How does a binder grip an exposed protein face where greasy side chains sit among charged and polar ones? It has to cover the hydrophobic patches while leaving their polar neighbors with either water or a hydrogen-bonding partner. That was the problem for a nanobody directed at a PPC domain-containing protein from an unclassified Spiroplasma. All structures and binding effects here were predictions from computer-built interfaces, and none was measured.

Target sequence (possibly one domain of the protein): MELREKGLDLIVYLNTGEEISKIINKIVREYKIIDAKVTGYGWLSFLEYGVLIENDPIFSQKNHLIELVTVGSLIGLVEEHEMKLMVSAATKKGQHIGEFINGTVVNEFSLTISIIKNDI

Starting nanobody: QVQLQESGGGLVQAGGSLRLSCAASAANFKNLHMGWYRQAPGKERAAAAAATPGGSTYAADSVKGRFTISRDNAKNTVYLQMNSLKPEDTAVYYCAALDIYDPGETYWGQGTQVTVSS

Here is the predicted structure of the unmutated complex.
Amino acid sequence: MELREKGLDLIVYLNTGEEISKIINKIVREYKIIDAKVTGYGWLSFLEYGVLIENDPIFSQKNHLIELVTVGSLIGLVEEHEMKLMVSAATKKGQHIGEFINGTVVNEFSLTISIIKNDI
Amino acid sequence: QVQLQESGGGLVQAGGSLRLSCAASAANFKNLHMGWYRQAPGKERAAAAAATPGGSTYAADSVKGRFTISRDNAKNTVYLQMNSLKPEDTAVYYCAALDIYDPGETYWGQGTQVTVSS
């Protein structure tokens, strides 16, 4: 990966074979990030995501895709060091939307991690 | 080109175990995403488990704790260990692969039947 710091914004360019959740967690640990906003877009060769099926009791159905995936939006937060992201993606077969769990990059994937100061 | 061949399916009683194997004919097996999908009668093919080239593994919630995916790069093979089998696990199980450096086509095996009797 390549990481560029611009104030409180961390601009991250991921390469083929890198796993997005591992990279985000690594950055959160290294920068000691408590809270942040996360956005991203790009292409994946693997996506795991969940869809909330029932709310009482809470039940999410997890799915994985082993195919070329176009991510139009990865968006959410790091809260108390934990990633909570939603993904909107497409494959040849249609759209896939839900809670982002992880993805493996193919070609290019761009992340912005905007640190939220909350110690004041 | 990747060719996939599943084996290890069959008939088993509820509570039993099976181990599925998927042998891949590929020059670059270590670069493949490998995964298992299953299709029950009258249902769409659904994800069961996956293993990335980097060694990360995933399992659907319906099989988590019961099914374990593993891979052996020296043998070009991925395994699905299925424990505590239930009648609802009855399905055709398909192996799937995708090369992270040539991701234009997902490769599929022909499937192996797993039948779990009461």
């Amino acid at each position: 990966m390549e990481l560029r710091e611009k104030g409180l914004d961390l601009i991250v360019y991921l390469n083929t074979g890198e796993e997005i959740s591992k990279i985000i967690n690594k950055i959160v640990r290294e920068y000691k990030i408590i809270d942040a906003k996360v956005t991203g877009y790009g292409w994946l060769s693997f996506l795991e995501y969940g869809v909330l099926i029932e709310n009482d009791p809470i039940f999410s159905q997890k799915n994985h895709l082993i195919e070329l995936v176009t991510v139009g939006s990865l968006i959410g937060l790091v809260e108390e060091h934990e990633m909570k992201l939603m993904v909107s993606a497409a494959t040849k077969k249609g759209q896939h939307i839900g809670e982002f769990i992880n993805g493996t990059v193919v070609n290019e994937f761009s992340l912005t991690i905007s640190i939220i100061k909350n110690d004041i | 080109q990747v060719q996939l061949q599943e084996s290890g399916g069959g008939l088993v009683q509820a509570g039993g175990s099976l181990r599925l194997s998927c042998a891949a004919s590929a020059a670059n097996f270590k670069n493949l995403h490998m995964g298992w999908y299953r299709q029950a009668p009258g249902k769409e093919r659904a994800a069961a488990a996956a293993a990335t080239p980097g060694g990360s593994t995933y399992a659907a919630d319906s099989v988590k704790g019961r099914f374990t995916i593993s891979r052996d790069n020296a043998k070009n093979t991925v395994y699905l260990q299925m424990n505590s089998l239930k009648p609802e696990d009855t399905a055709v199980y398909y192996c799937a692969a995708l090369d992270i450096y040539d991701p234009g086509e997902t490769y599929w095996g022909q499937g192996t039947q797993v039948t779990v009797s009461s």

Numbering is sequential along each chain and follows no antibody scheme. In the starting model, the binder's His33 in CDR1 hydrogen-bonded to target Ser45, CDR2 covered target Phe46, and CDR3 lay along target Ile66 to Leu68. The framework met target Lys62 and His64. Each candidate was made from, and compared with, the best design so far, which I call the reference. Mutations always refer to the binder.

H33G/I100V was strongly disfavored by the calculation. His33 had packed against target Ser45, Phe46 and Thr104 besides making its hydrogen bond, whereas Ile100 in CDR3 had only grazed the target. The candidate had no reliable pose. Removing the histidine ring seems the likelier cause, although the two mutations were not separated.

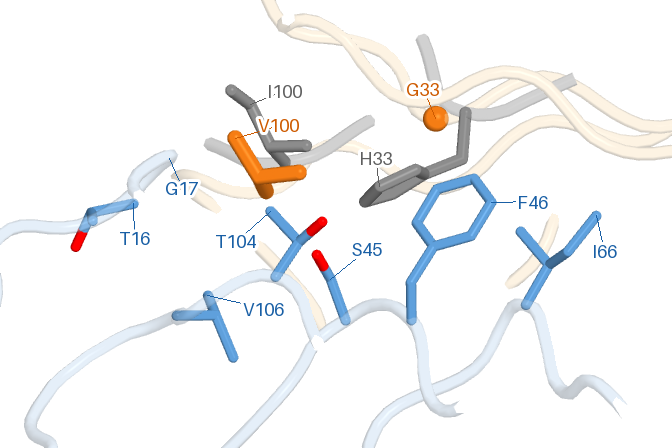
H33G/I100V near target Ser45, Phe46, Thr104 and Gly17, with old side chains in gray, new ones in orange and target residues in blue. Here and below, any dashes link polar atoms that lie close in one sampled model; the discussion ignores those that don't recur across predictions.

P103W, in CDR3, was predicted to destabilize the complex. Tryptophan touched the same target residues as proline, Leu68 and Val106, so its bulk bought no new partner. The loop may also have missed proline's restraint on the backbone.

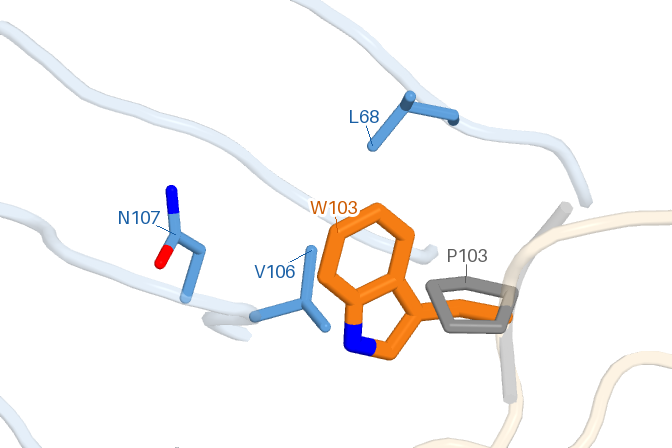
P103W beside target Leu68, Val106 and Asn107.

Y58A/G104Y was favored by the calculation and became the reference. In CDR2, Tyr58 had packed on target Phe46, Glu48 and Asn102 and hydrogen-bonded to Asn102; alanine kept only the Glu48 contact. In CDR3, Gly104 had merely brushed target Lys92, while tyrosine lay against Leu68. Covering that leucine with a ring could have outweighed the lost contacts, but neither mutation was tested alone.

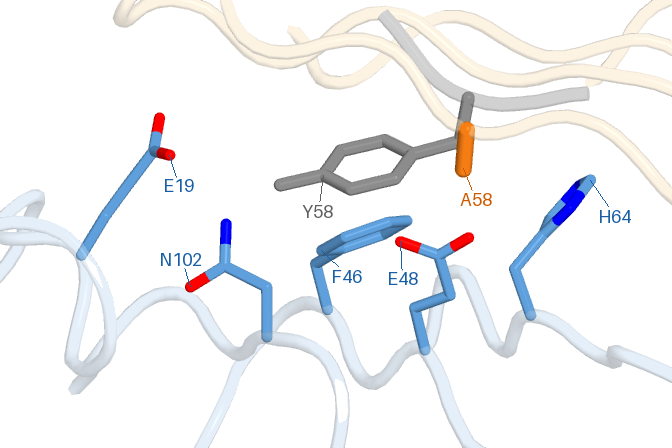
Y58A near target Phe46, Glu48 and Asn102.

L98V/P103R was predicted to destabilize the complex severely, and no dependable binding mode emerged. In CDR3, Leu98 had rested on target Ser45, Ile66 and Glu67, and Pro103 on Leu68 and Val106. A flexible, charged arginine plausibly suited that nonpolar pair poorly, though the branched valine may have contributed.

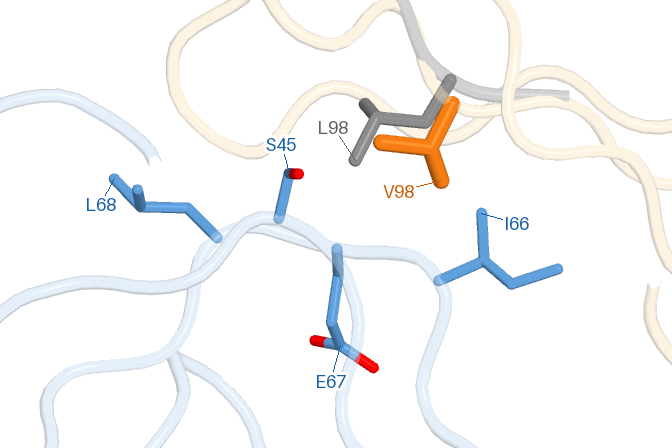
L98V overlaid on the earlier design's pose, near target Ser45, Ile66, Glu67 and Leu68.

The calculation favored S56F/I100M, which took over as the reference. Ser56 in CDR2 gave up a hydrogen bond to target Glu19, and phenylalanine instead packed on Phe46, Glu48 and Asn102, the very surface Tyr58 had once covered. Met100 settled against target Gly17, which isoleucine had hardly reached. A backbone hydrogen bond from binder Ala49 to target His64 was lost. Restoring aromatic cover over Phe46 is an attractive explanation, but methionine may share the credit.

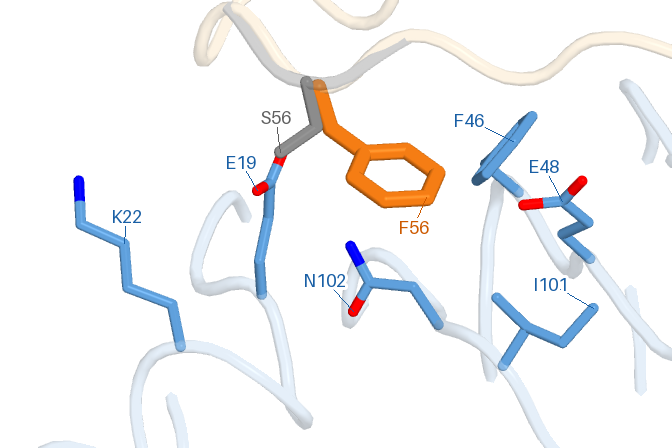
S56F with target Glu19, Phe46, Glu48 and Asn102.

G55N/A58S, both in CDR2, was disfavored by the calculation. Position 55 had no lasting target contact with either residue, and Ser58 packed on target Glu48 just as alanine had. The contacts did not explain the decline.

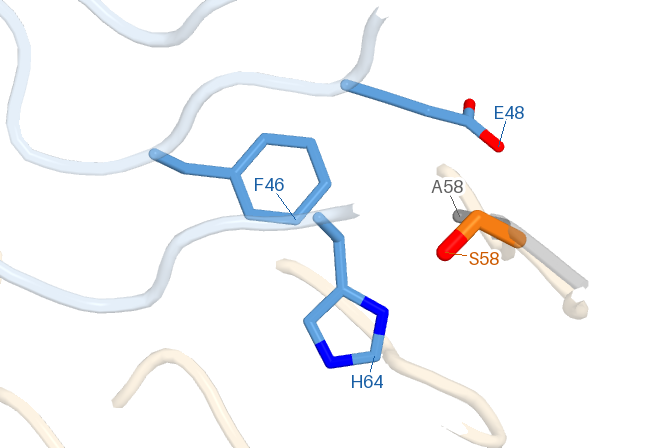
A58S near target Phe46, Glu48 and His64.

F56P was predicted to destabilize the complex. Proline touched target Glu19 and Lys22, abandoning the patch of Phe46, Glu48 and Asn102. Binder Thr52 also lost its hydrogen bond to Glu19, and Met100 came off target Gly17. This single mutation supported a role for the phenyl ring, although proline may also have distorted CDR2.

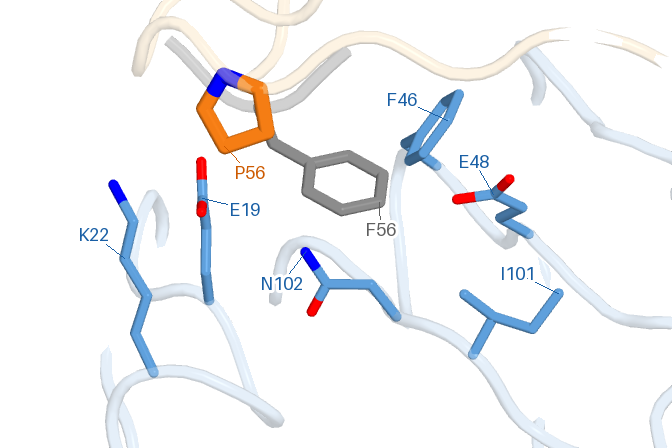
F56P among target Glu19, Lys22, Phe46, Glu48 and Asn102.

The calculation disfavored T52L/G55S, another CDR2 pair. Leucine preserved the packing on target Phe46 but could not replace threonine's hydrogen bond to Glu19, and Met100 again left Gly17. Ser55 found no steady partner. My reading is that a hydroxyl suited this boundary between an aromatic ring and a carboxylate better than pure hydrocarbon did.

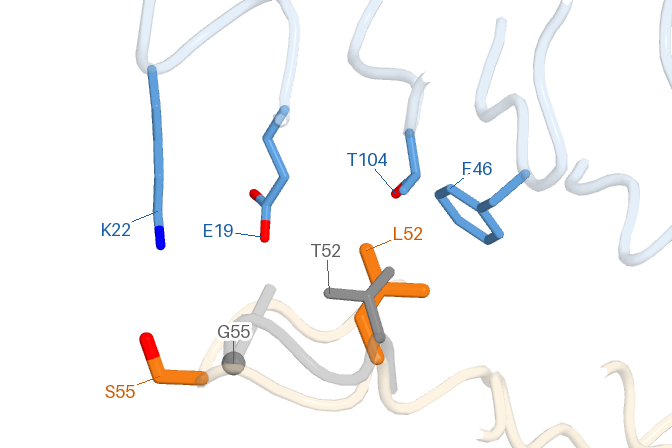
T52L/G55S near target Glu19, Lys22, Phe46 and Thr104.

L98A was predicted to stabilize the complex and became the reference. Alanine kept only target Ile66 from leucine's contacts, and framework Tyr37 lost its hydrogen bond to the Ile66 backbone. In exchange, binder Pro103 gained packing on target Ser45 and Glu67, both previously touched by leucine, and the Met100 backbone hydrogen-bonded to Ser45. The smaller side chain apparently let the rest of CDR3 settle closer. A residue can touch plenty of the target and still be in its neighbors' way.

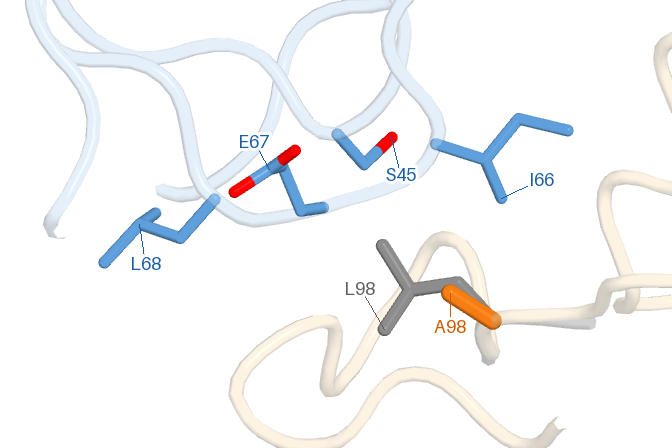
L98A beside target Ser45, Ile66, Glu67 and Leu68.

G55D was essentially neutral in the calculation, so the reference kept its glycine. Neither residue engaged the target consistently, and the added carboxylate presumably stayed in solvent.

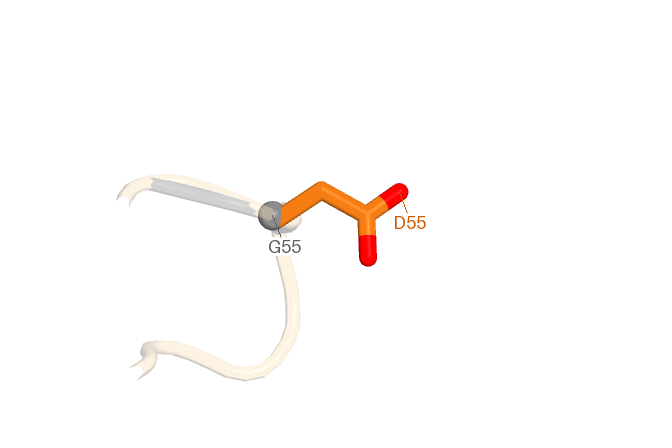
G55D, with no target residue near enough to be drawn.

H33L/G55R was heavily disfavored by the calculation and gave no trustworthy pose. In the reference, His33 packed on target Ser45, Phe46, Ile66 and Thr104 and hydrogen-bonded to Ser45. Leucine offers bulk but neither a flat ring nor a polar group. Since position 55 had been off the interface and tolerated aspartate, I suspect the histidine loss, without excluding an effect of arginine.

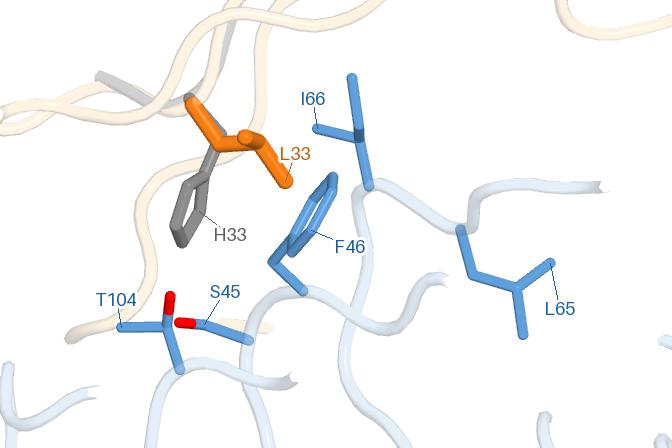
H33L overlaid on the earlier design's pose, among target Ser45, Phe46, Ile66 and Thr104.

For T52H/P103V, the prediction was a large destabilization, with no well-defined complex. Thr52 had bridged target Glu19 and Phe46. Pro103 by now packed on target Ser45, Glu67, Leu68 and Val106, and shared a backbone-to-backbone hydrogen bond with Leu68. Histidine may have been too large, or valine unable to hold the loop's shape, or both.

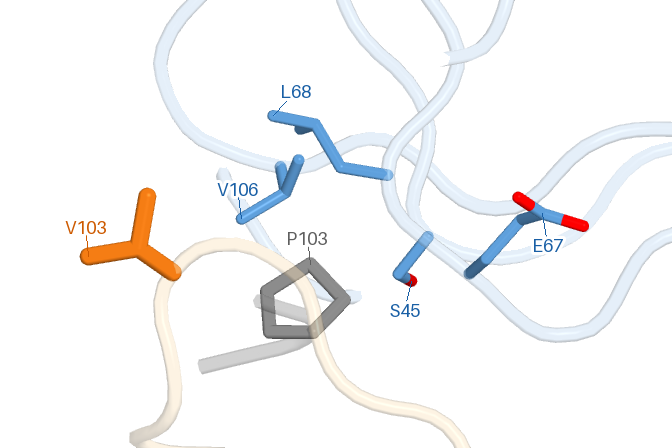
P103V overlaid on the earlier design's pose, near target Ser45, Glu67, Leu68 and Val106.

A50T/P103I was also strongly disfavored by the calculation, leaving the binding mode uncertain. Ala50 in CDR2 had sat against target Phe46 and His64, where a branched side chain could be cramped. Isoleucine kept position 103 hydrophobic but gave up proline's ring constraint. Either mutation could have been responsible.

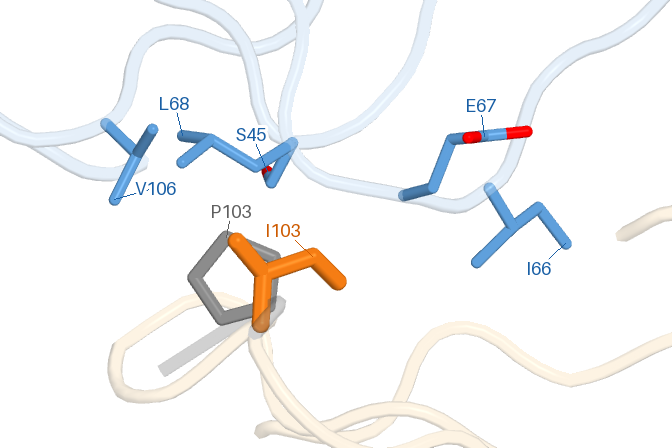
P103I near target Ser45, Glu67, Leu68 and Val106.

F56T/P103N was predicted to destabilize the complex greatly. Thr56 hydrogen-bonded to target Glu19 and Lys22 but left the Phe46 patch. Asn103 still touched target Ser45 and Leu68 and bonded to the Glu67 backbone, but lost the Val106 contact and the backbone pairing with Leu68. Binder Tyr37 regained its bond to Ile66 and Thr52 packed on Glu19, while His33 left Ile66 and Met100 lost its bond to Ser45. The new polar contacts, which compete with water, apparently could not repay the lost packing and backbone bonds.

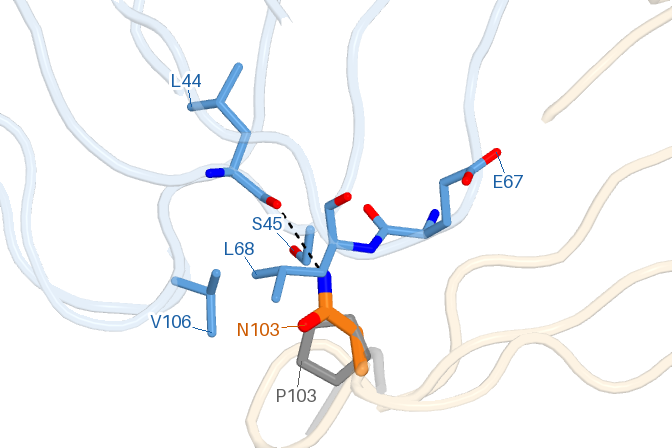
P103N near target Ser45, Glu67, Leu68 and Val106.

The calculation disfavored A98V. Valine touched only target Ile66, as alanine had, but contacts shifted elsewhere. Binder Tyr37 traded its packing and hydrogen bond at target His64 for packing on Ile66, Ala47 lost target Asn63, and Ala58 gained Phe46 and His64. The extra methyl groups probably nudged the nanobody into a poorer seating, consistent with limited room at position 98.

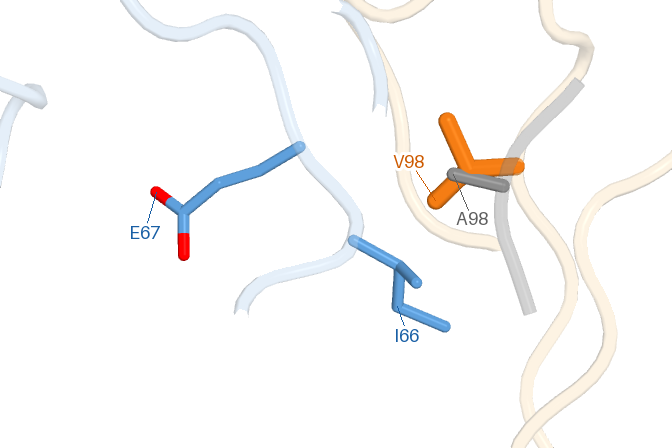
A98V beside target Ile66 and Glu67.

A50N was predicted to be strongly destabilizing. Asparagine kept the contacts with target Phe46 and His64 and even added a hydrogen bond to His64. However, framework Tyr37 stopped packing on His64, and Ala47 came away from Asn63. A larger, polar group in this close-fitting spot seems to have pried the framework off.

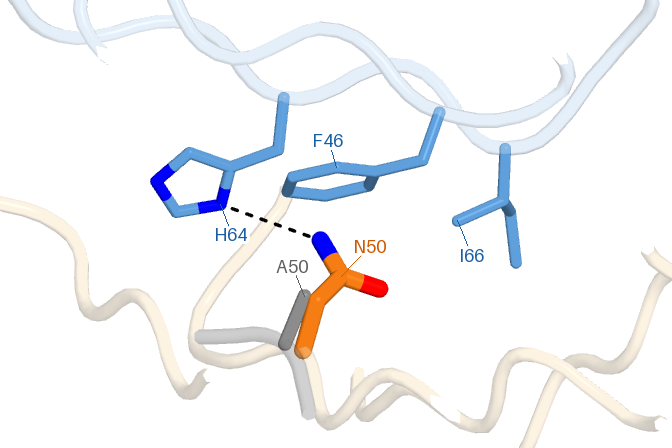
A50N among target Phe46, His64 and Ile66.

A58R/M100W was sharply disfavored by the calculation and could not be placed with confidence. Ala58 had touched target Glu48, and Met100 had bonded to Ser45 through its backbone. Arginine might in principle pair with the glutamate, but both mutations added bulk, and either could have crowded the interface.

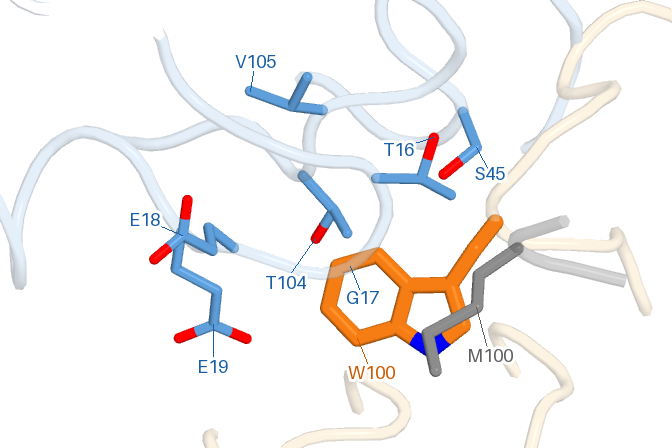
M100W overlaid on the earlier design's pose, near target Thr16, Gly17, Glu19 and Ser45.

The best design overall carried S56F/Y58A/L98A/I100M/G104Y. The calculation favored it strongly over the starting nanobody and modelled its interface with confidence.

Final nanobody: QVQLQESGGGLVQAGGSLRLSCAASAANFKNLHMGWYRQAPGKERAAAAAATPGGFTAAADSVKGRFTISRDNAKNTVYLQMNSLKPEDTAVYYCAAADMYDPYETYWGQGTQVTVSS

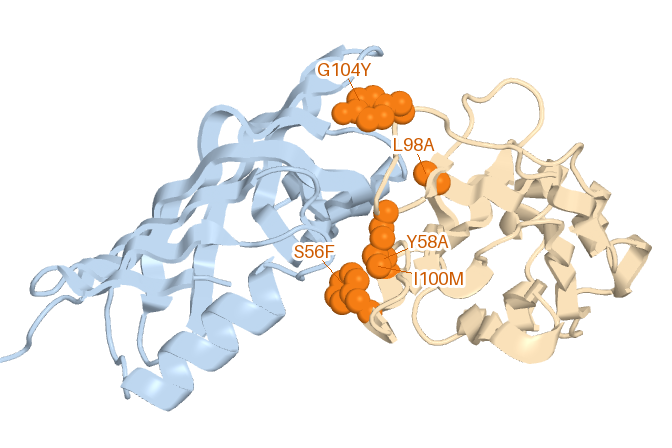
The final complex, with the target in pale blue, the binder in pale orange and the side chains that differ from the start as orange spheres.

For this target, the predictions favored close cover of Ser45, Phe46 and the stretch from His64 to Leu68. On the binder, that meant a polar ring, His33, at target Ser45, an aromatic Phe56 over Phe46, and a small hydroxyl-bearing Thr52 toward Glu19. Proline was preferred at 103, against target Leu68 and Val106, with Tyr104 alongside. Ala58, Met100 and Tyr104 each arrived in a pair, and His33 and Thr52 were only replaced in pairs, so their individual worth remained uncertain. Binder Tyr37 and Thr106 bonded to the target backbone at His64 and Ile66, and Asp61 formed a salt bridge with target Lys62, though none of these was mutated.

The single mutations argued for alanine at binder positions 50 and 98, and position 55 offered no evident gain. The calculations counseled against adding bulk at 50 or 98, replacing Pro103, or buying a new hydrogen bond at the cost of the packing around it.